The binder covers a surface built mostly from strands and an adjoining loop, where hydrophobic side chains lie among acidic ones. That surface belongs to sporulation protein YabP from Clostridiaceae, and the binder is an antibody Fv with a heavy and a light chain.

Target sequence: MEGEKNINRFDKHSIKLDARKKLELTGVVEVISFSEESVTLETCMGGLLIKGSNMKVSVLNVENGDMCIDGFINSLAYVSKDKTKKESILKKMFK

Starting design: VH: QVQLVQSGAEVKKPGSSVKVSCKASGYTFKKHYMHWVRQAPGQGLEWMGIITPKNGLTYYNQRFKGRVTITADESTSTAYMELSSLRSEDTAVYYCARNDNKTNSFDYWGQGTLVTVSS VL: DIVMTQTPLSLSVTPGQPASISCRSSQSLVFMRGDQLLHWYLQKPGQSPQLLIYKASNRASGVPDRFSGSGSGTDFTLKISRVEAEDVGVYYCMQGLYFPFTFGQGTKLEIK

Backbone model:
């Protein structure tokens, strides 16, 4: 029987966007890339591309999957949560 | 026992580059981010940047204007910091520091590497 | 960038007396779920910095209980209830919330 990691971390993805200036996230598995204009994340519900301006990003808290982005948020776009498919889709997003 | 062992002191000419290594042991290298921090003689601490060894993602302090490159080699559990276009004000002790990924504090530090830049 | 301001920059203390160091950030260091990502380090003479207090008030492993941290939001304090000779060095606060991570200027503690 495989040991399961804490599934509450990976099953509880949420976002809270306050005034398009502060974005709080849970269930973040990995930070793929970030800049002041673009943040690409792996979440337990799939890949997530965030576009904005003057974004400042917290270091991901690996234990909770918590992350915060301050700045102007323009868009959020999800991709597949399938691990093999999401790697392919994320590569296409960076072409 | 967690250890971060850095490469030895270097003397460099202005305009050249230096690459400092930081070999980690006593923990799973890819499970902790790594920071680089420097300290000019008699001065305070200055954060230079971070790497996520798992995927090589970096973020740099913009004060260095692209002169800093941080890399990691998981197969040797070693992080590297390269500083290019050296100036005399880059004379400093350079530290690697392990991120405690639960707290974002720096729980273990290397011994430091003195880089002296002189004409 | 978040500016971290320490006061005083220098402190001379008779052994056995208390010491207090202030750190102020230019913006709130409260993270999700209420964590405050303000950390304290001690750099003893000739040594690398070492973690002393993490998340404003938690002592790192091996740190004596005469060290305590407090504060919230933007104002933080490190206290040493009874200064000992081994406490000599430079104390730094650091915010670990947003890149670039930033340190205070340092407070040099000397024994009088």
């Amino acid at each position: 029987m495989e040991g399961e990691k804490n599934i509450n971390r990976f099953d509880k993805h949420s976002i809270k966007l306050d005034a398009r200036k502060k974005l709080e996230l849970t269930g973040v598995v990995e930070v793929i890339s970030f800049s002041e204009e673009s943040v690409t994340l792996e979440t337990c519900m799939g890949g997530l591309l965030i576009k904005g301006s003057n974004m400042k990003v917290s270091v991901l808290n690996v234990e909770n999957g918590d992350m915060c982005i301050d700045g102007f948020i323009n868009s959020l776009a999800y991709v597949s949560k399938d691990k093999t498919k999401k790697e392919s889709i994320l590569k296409k997003m960076f072409k | 026992q967690v250890q971060l062992v850095q490469s030895g002191a270097e003397v460099k000419k202005p305009g050249s580059s230096v690459k400092v290594s930081c070999k980690a042991s006593g923990y799973t290298f890819k499970k902790h981010y790594m920071h680089w921090v420097r300290q000019a003689p008699g001065q305070g601490l200055e954060w230079m940047g971070i790497i996520t060894p798992k995927n090589g993602l970096t973020y740099y302090n913009q004060r260095f204007k692209g002169r800093v490159t941080i890399t990691a080699d998981e197969s040797t559990s070693t992080a590297y910091m390269e500083l290019s276009s050296l100036r005399s004000e880059d004379t400093a002790v350079y530290y690697c520091a392990r991120n405690d990924n639960k707290t974002n504090s720096f729980d273990y530090w290397g011994q430091g590497t003195l880089v002296t830049v002189s004409s | 960038d978040i500016v971290m301001t320490q006061t005083p920059l220098s402190l001379s203390v008779t052994p056995g007396q208390p010491a207090s160091i202030s750190c102020r950030s230019s913006q709130s260091l409260v993270f999700m779920r209420g964590d405050q990502l303000l950390h304290w380090y001690l750099q003893k003479p000739g040594q690398s910095p070492q973690l002393l207090i993490y998340k404003a008030s938690n002592r790192a492993s091996g740190v004596p209980d005469r060290f305590s941290g407090s504060g919230s939001g933007t104002d933080f304090t490190l206290k040493i209830s009874r200064v000992e000779a081994e406490d000599v060095g430079v104390y730094y606060c650091m915010q670990g919330l947003y890149f670039p991570f930033t340190f205070g200027q340092g407070t040099k503690l000397e024994i009088k």

All structures and outcomes here are computed by a model, and none has been measured. Binder residues are marked heavy or light, and unmarked residues belong to the target. Numbering runs sequentially along each chain, not by an antibody scheme. Each variant is built on and compared with the baseline, the best design so far.

## Variant 1: light M32F

Problem: Light M32, in CDR-L1, rests against E24, D66 and M67. What does phenylalanine do in its place?

Solution: Predicted affinity decreases sharply, and the baseline stays. The model finds no reliable placement for the binder. A rigid ring may not fit where flexible methionine does.

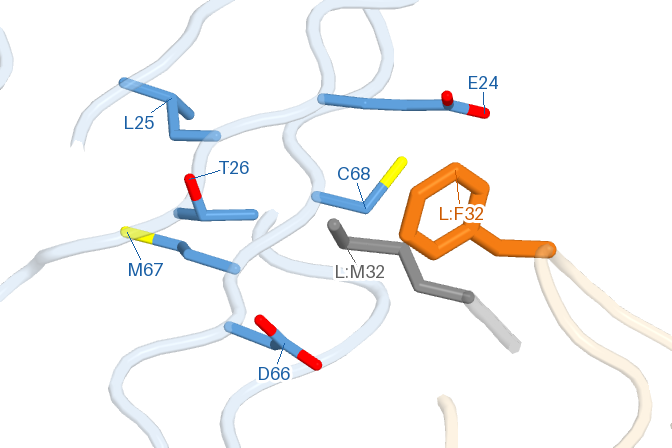
Light M32F is shown with the old side chain gray, the new one orange, and target residues including E24, D66 and M67 blue. In every panel, a dashed line is a polar contact in that particular model; some don't hold up in repeat predictions, and the text doesn't count them.

## Variant 2: heavy K102R, light F31H

Problem: Heavy K102 only grazes N61, while light F31 lies across S58, D66, M67 and C68. How do arginine and histidine compare?

Solution: The variant ranks lower and is dropped. Heavy R102 remains peripheral, and light H31 keeps only D66. Losing the broad hydrophobic contact is the likelier cause, though neither change is tested alone.

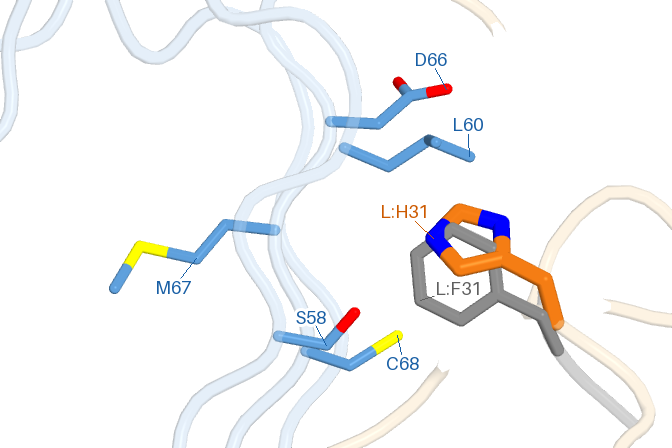
Light F31H appears beside target S58, D66, M67 and C68.

## Variant 3: heavy Y59E

Problem: Heavy Y59, in CDR-H2, leans on F34. What follows when it becomes glutamate?

Solution: The change is computed to be strongly unfavorable and is discarded. No dependable complex emerges, plausibly because a carboxylate makes a poor partner for a phenyl ring.

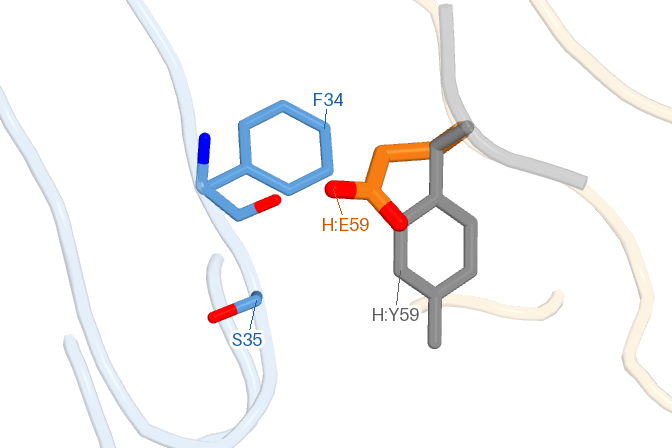
Heavy Y59E is laid onto the earlier design's pose, near target F34 and S35.

## Variant 4: heavy N104L, light Y98R

Problem: Heavy N104 brushes V59 and L60. Light Y98 lies along K56, V57 and S58 and both touches and hydrogen-bonds to D70. Where do leucine and arginine leave the design?

Solution: It comes out far behind in the prediction, so the baseline holds. The binder's placement is uncertain. Arginine could pair with D70 but may not replace the ring's packing, although this variant alone cannot assign the blame.

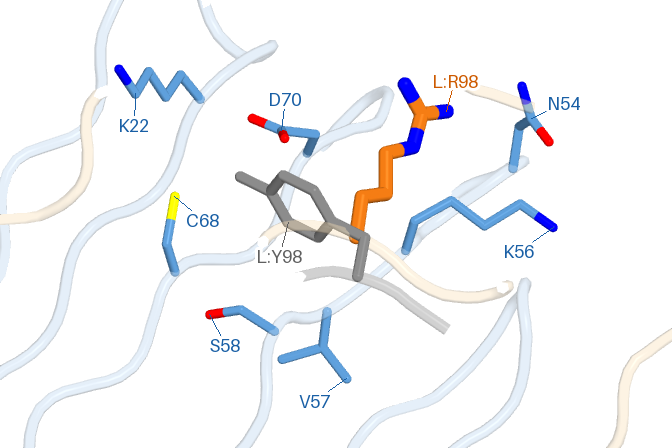
Light Y98R is drawn with target K56, V57, S58 and D70.

## Variant 5: light M32R

Problem: Light M32 touches M67 and the acidic E24 and D66. How does a positive charge fare here?

Solution: Arginine is expected to hurt badly, and methionine stays. The model cannot settle on a pose. Together with the phenylalanine result, this suggests that fit matters more here than complementary charge.

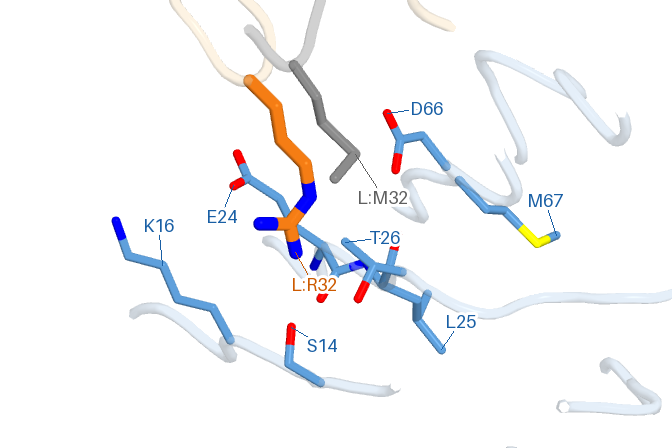
Light M32R is shown among target E24, L25, D66 and M67.

## Variant 6: light F99M

Problem: Light F99, in CDR-L3, contacts F34 and V59. What comes of exchanging its ring for methionine?

Solution: Predicted affinity increases, making this the baseline. Light M99 keeps both contacts and adds V57, with which it also forms a backbone-to-backbone hydrogen bond. Elsewhere, light M32 reaches C68. The flexible side chain probably lets the main chains draw closer.

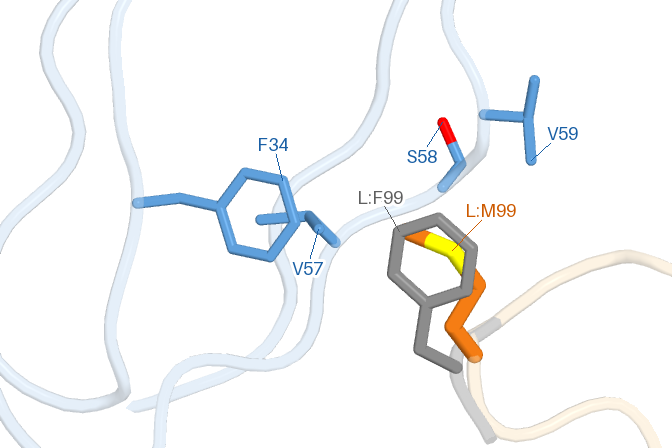
Light F99M appears with target F34, V57 and V59.

## Variant 7: heavy K31I, light R33L

Problem: Heavy K31 scarcely reaches V62, and light R33 forms a salt bridge with D66. What if both become hydrophobic?

Solution: The pair ranks far lower and is set aside. There is no trustworthy pose to inspect. Depriving D66 of a polar partner is a reasonable suspect, but the heavy change may contribute.

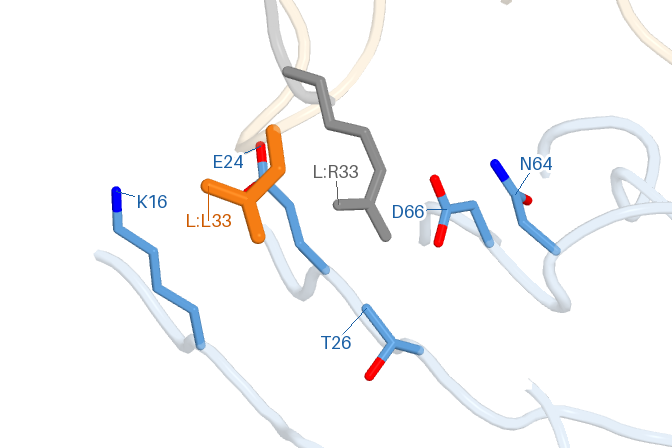
Light R33L is laid onto the earlier design's pose, near target T26, N64 and D66.

## Variant 8: heavy Y59Q

Problem: In this baseline, heavy Y59 touches F34 and V57. What is the effect of uncharged glutamine?

Solution: Predicted affinity decreases steeply, so tyrosine remains. Heavy Q59 leaves F34 to contact K56 and hydrogen-bond to the V57 backbone, and the binder shifts. The light chain gains contacts with E24, T26 and V59, but heavy N55 loses its hydrogen bond to E30, light M32 loses C68, and light Y98 loses K56. As with glutamate, the missing ring against F34 seems to be the trouble.

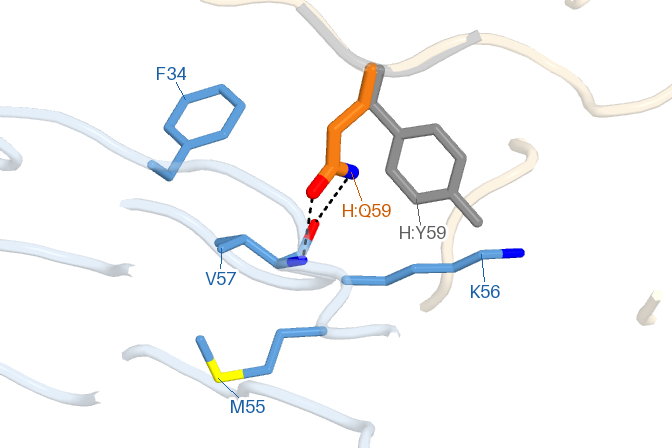
Heavy Y59Q is shown near target F34, K56 and V57, with the old binder laid onto the new pose.

## Variant 9: heavy N104L

Problem: Heavy N104, in CDR-H3, now sits against V59 and hydrogen-bonds to its backbone. What does leucine do on its own?

Solution: It is expected to help and joins the baseline. Heavy L104 gives up those contacts and settles against N61. Nonpolar bulk may fill this space better, though the contacts do not clearly explain the gain. This also points to light Y98R as the liability in variant 4, albeit on a different baseline.

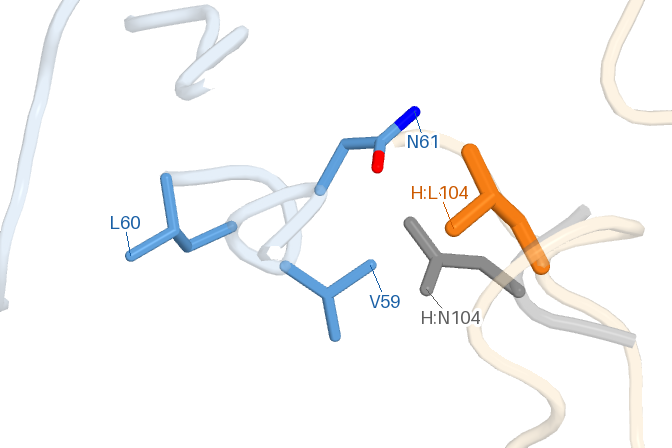
Heavy N104L is drawn beside target V59, L60 and N61.

## Variant 10: light R33H

Problem: Light R33 lies against D66 and forms a salt bridge with it. How does histidine compare?

Solution: The prediction is about level, and the baseline keeps arginine. Light H33 hydrogen-bonds to D66, while heavy Y33 gains a hydrogen bond to the L60 backbone. These polar contacts can apparently stand in for the salt bridge.

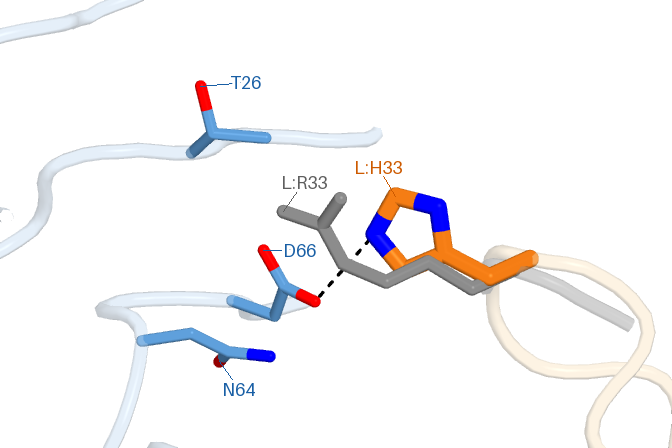
Light R33H appears with target T26, N64 and D66.

## Variant 11: heavy L57A, heavy N99Q

Problem: Heavy L57, in CDR-H2, covers V31, I32, S33 and F34, whereas heavy N99, in CDR-H3, has no consistent target contact. What happens when the first shrinks and the second lengthens?

Solution: The variant comes out ahead in the prediction, and both changes enter the baseline. Heavy A57 only skims V31, I32 and F34, as heavy Q99 does V59 and L60. Heavy Y33 moves from V59 to L60, heavy K54 meets E30 and heavy L104 reaches V59, while light M99 stops packing against V57. The benefit may come from neighbors resettling, and neither change can be credited alone.

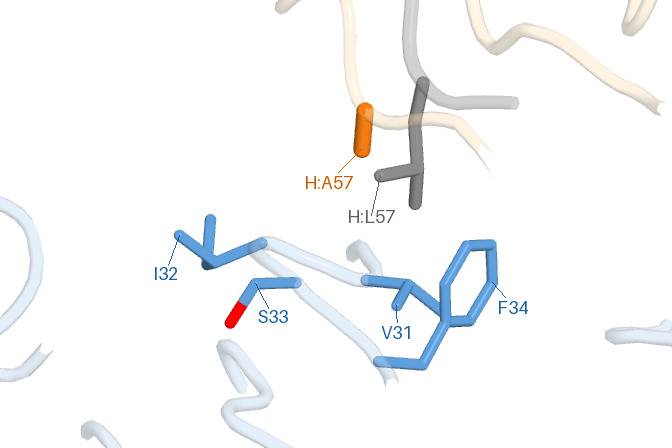
Heavy L57A is shown with target V31, I32, S33 and F34.

## Variant 12: heavy T58V

Problem: Heavy T58 makes only glancing contact with F34. Does replacing its hydroxyl with a methyl matter?

Solution: The ranking hardly moves, so threonine stays. Heavy V58 is just as marginal, as one might expect for a similar shape at the interface's edge.

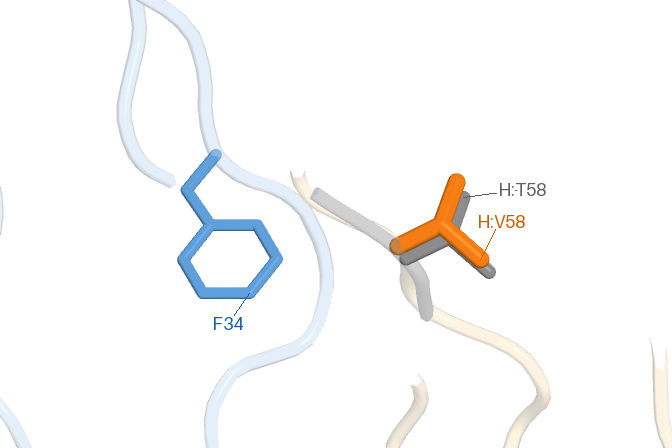
Heavy T58V is drawn near target F34.

## Variant 13: light R33F

Problem: Light R33 offers D66 both packing and an opposite charge. How does phenylalanine perform there?

Solution: It is computed to be unfavorable and is not kept. Light F33 touches T26 and D66 without a polar bond. Heavy Y33 gains V62 and heavy Y59 gains S35, but heavy K54 loses its salt bridge to E30. The contrast with histidine suggests that D66 prefers a hydrogen-bond donor.

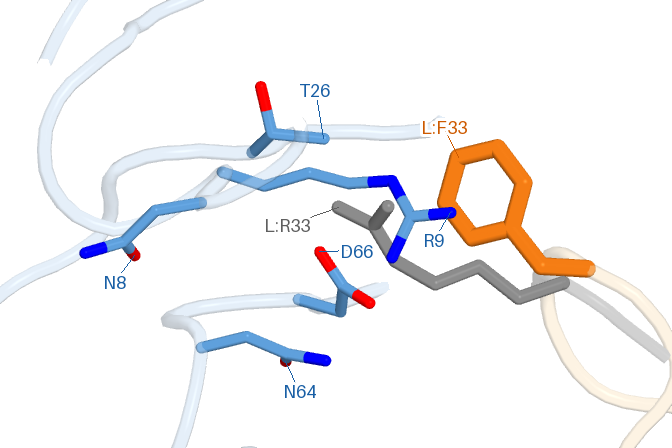
Light R33F appears among target T26, N64 and D66.

## Variant 14: light M32H, light R33T

Problem: Light M32 spans E24, L25, D66, M67 and C68, beside the salt bridge from light R33 to D66. What do histidine and threonine make of this patch?

Solution: Predicted affinity decreases, leaving the baseline unchanged. Light H32 hydrogen-bonds to the L25 backbone but packs only against E24, D66 and M67. Light T33 touches D66 with no salt bridge, and heavy K102 loses E63. The new bond seems not to repay the combined losses.

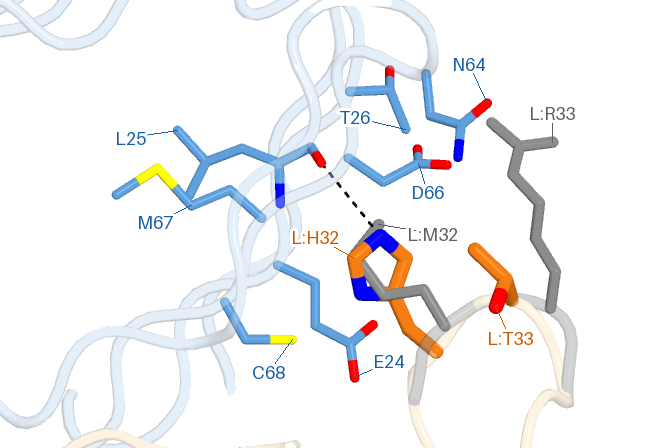
Light M32H and light R33T are shown with target E24, L25, D66, M67 and C68.

## Variant 15: heavy N101L, light M32Y

Problem: Heavy N101 contacts V62 and E63 in the target's loop, and light M32 still spans E24, L25 and D66 through C68. How do leucine and tyrosine rank?

Solution: They rank much lower, and neither is retained. Heavy L101 keeps only V62, while light Y32 gains T26 but loses L25, M67 and C68. Packing around V59 and L60 also rearranges. A poorly fitting ring would echo variant 1, though the changes are not separated.

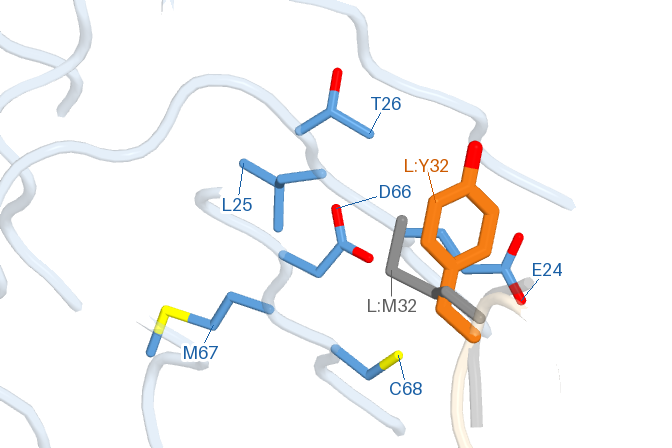
Light M32Y is drawn beside target E24, T26, D66 and M67.

## Variant 16: light L37K

Problem: Light L37, in CDR-L1, is just within reach of V59. What does lysine bring?

Solution: The change is expected to hurt and is left out. Light K37 finds no stable target partner. Heavy L104 and light F31 both lose V59, although heavy Y33 moves onto it from L60 and heavy Y59 adds S35 and V57. A charge near this hydrophobic cluster may disturb it indirectly.

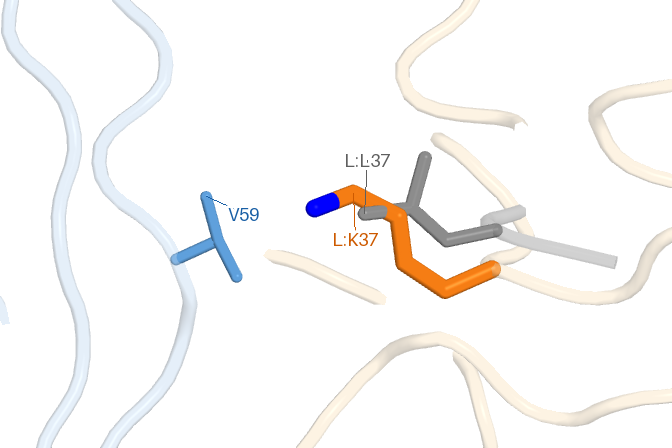
Light L37K appears near target V59.

## Variant 17: heavy Y59W

Problem: Heavy Y59 rests on F34. What happens with the larger tryptophan?

Solution: Predicted affinity is essentially unchanged, and tyrosine is retained. Heavy W59 makes the same contact. Set beside glutamate and glutamine, this suggests that an aromatic face matters more than which ring supplies it.

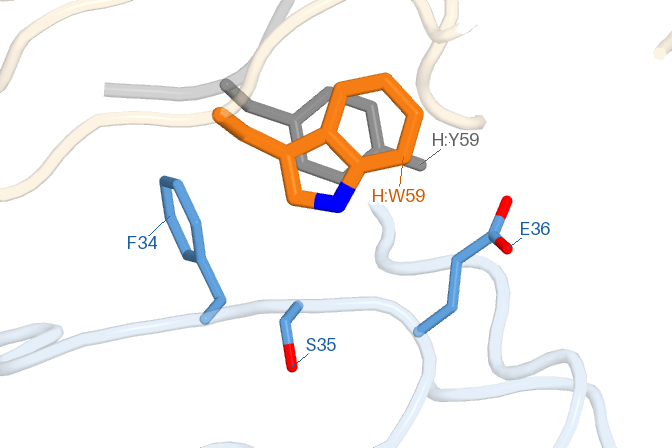
Heavy Y59W is shown with target F34, S35 and E36.

## Variant 18: light R33S, light G96A

Problem: Light R33 pairs with D66, and light G96, in CDR-L3, lightly brushes V59. What results from serine and alanine?

Solution: The variant comes out behind in the prediction, and the baseline stands. Light S33 hardly reaches D66, light A96 stays marginal, and light F31 loses V59. Serine is probably too short to serve D66, though the added methyl could also contribute.

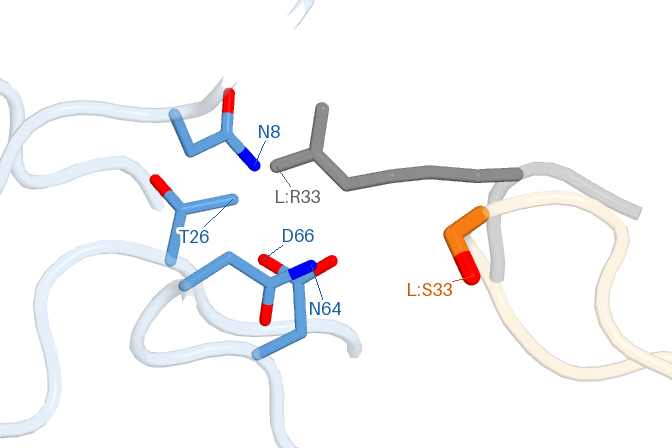
Light R33S is drawn with target T26, N64 and D66.

## What the predictions favor

The best design overall is variant 11, which carries heavy L57A, heavy N99Q, heavy N104L and light F99M. It ranks far higher than the start, and its interface is predicted with confidence.

Final design: VH: QVQLVQSGAEVKKPGSSVKVSCKASGYTFKKHYMHWVRQAPGQGLEWMGIITPKNGATYYNQRFKGRVTITADESTSTAYMELSSLRSEDTAVYYCARQDNKTLSFDYWGQGTLVTVSS VL: DIVMTQTPLSLSVTPGQPASISCRSSQSLVFMRGDQLLHWYLQKPGQSPQLLIYKASNRASGVPDRFSGSGSGTDFTLKISRVEAEDVGVYYCMQGLYMPFTFGQGTKLEIK

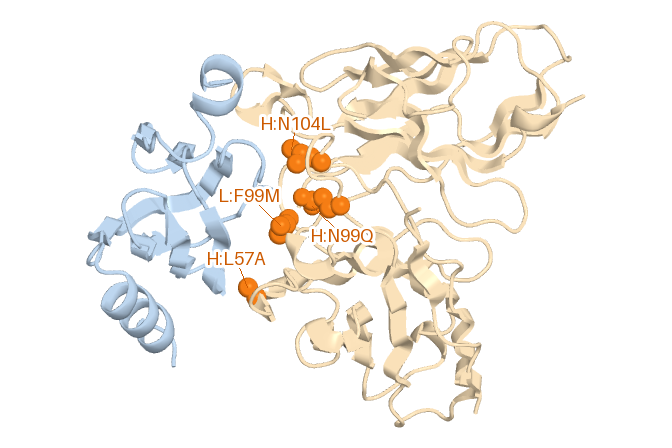
The whole final complex is shown with the target pale blue, the binder pale orange, and side chains that differ from the start as orange spheres.

On the light chain, the predictions favor hydrophobic packing across D66, M67 and C68, supplied by light F31 and the slender light M32. Light position 33 does best with a donor long enough to reach D66, either arginine or histidine. Light Y98 covers K56 through S58 and D70, while light L97 and the flexible light M99 form backbone hydrogen bonds with V59 and V57.

On the heavy chain, they favor an aromatic ring at position 59 against F34, leucine at position 104 against V59 and N61, and alanine at 57 together with glutamine at 99. Heavy K54 and heavy N55 provide polar partners for E30.

The changes to avoid, on these predictions, are large rings or arginine at light 32, polar side chains without a ring at heavy 59, and lysine at light 37. With less certainty, because some evidence comes from paired changes, the same goes for nonpolar or short side chains at light 33, histidine at light 31 and arginine at light 98.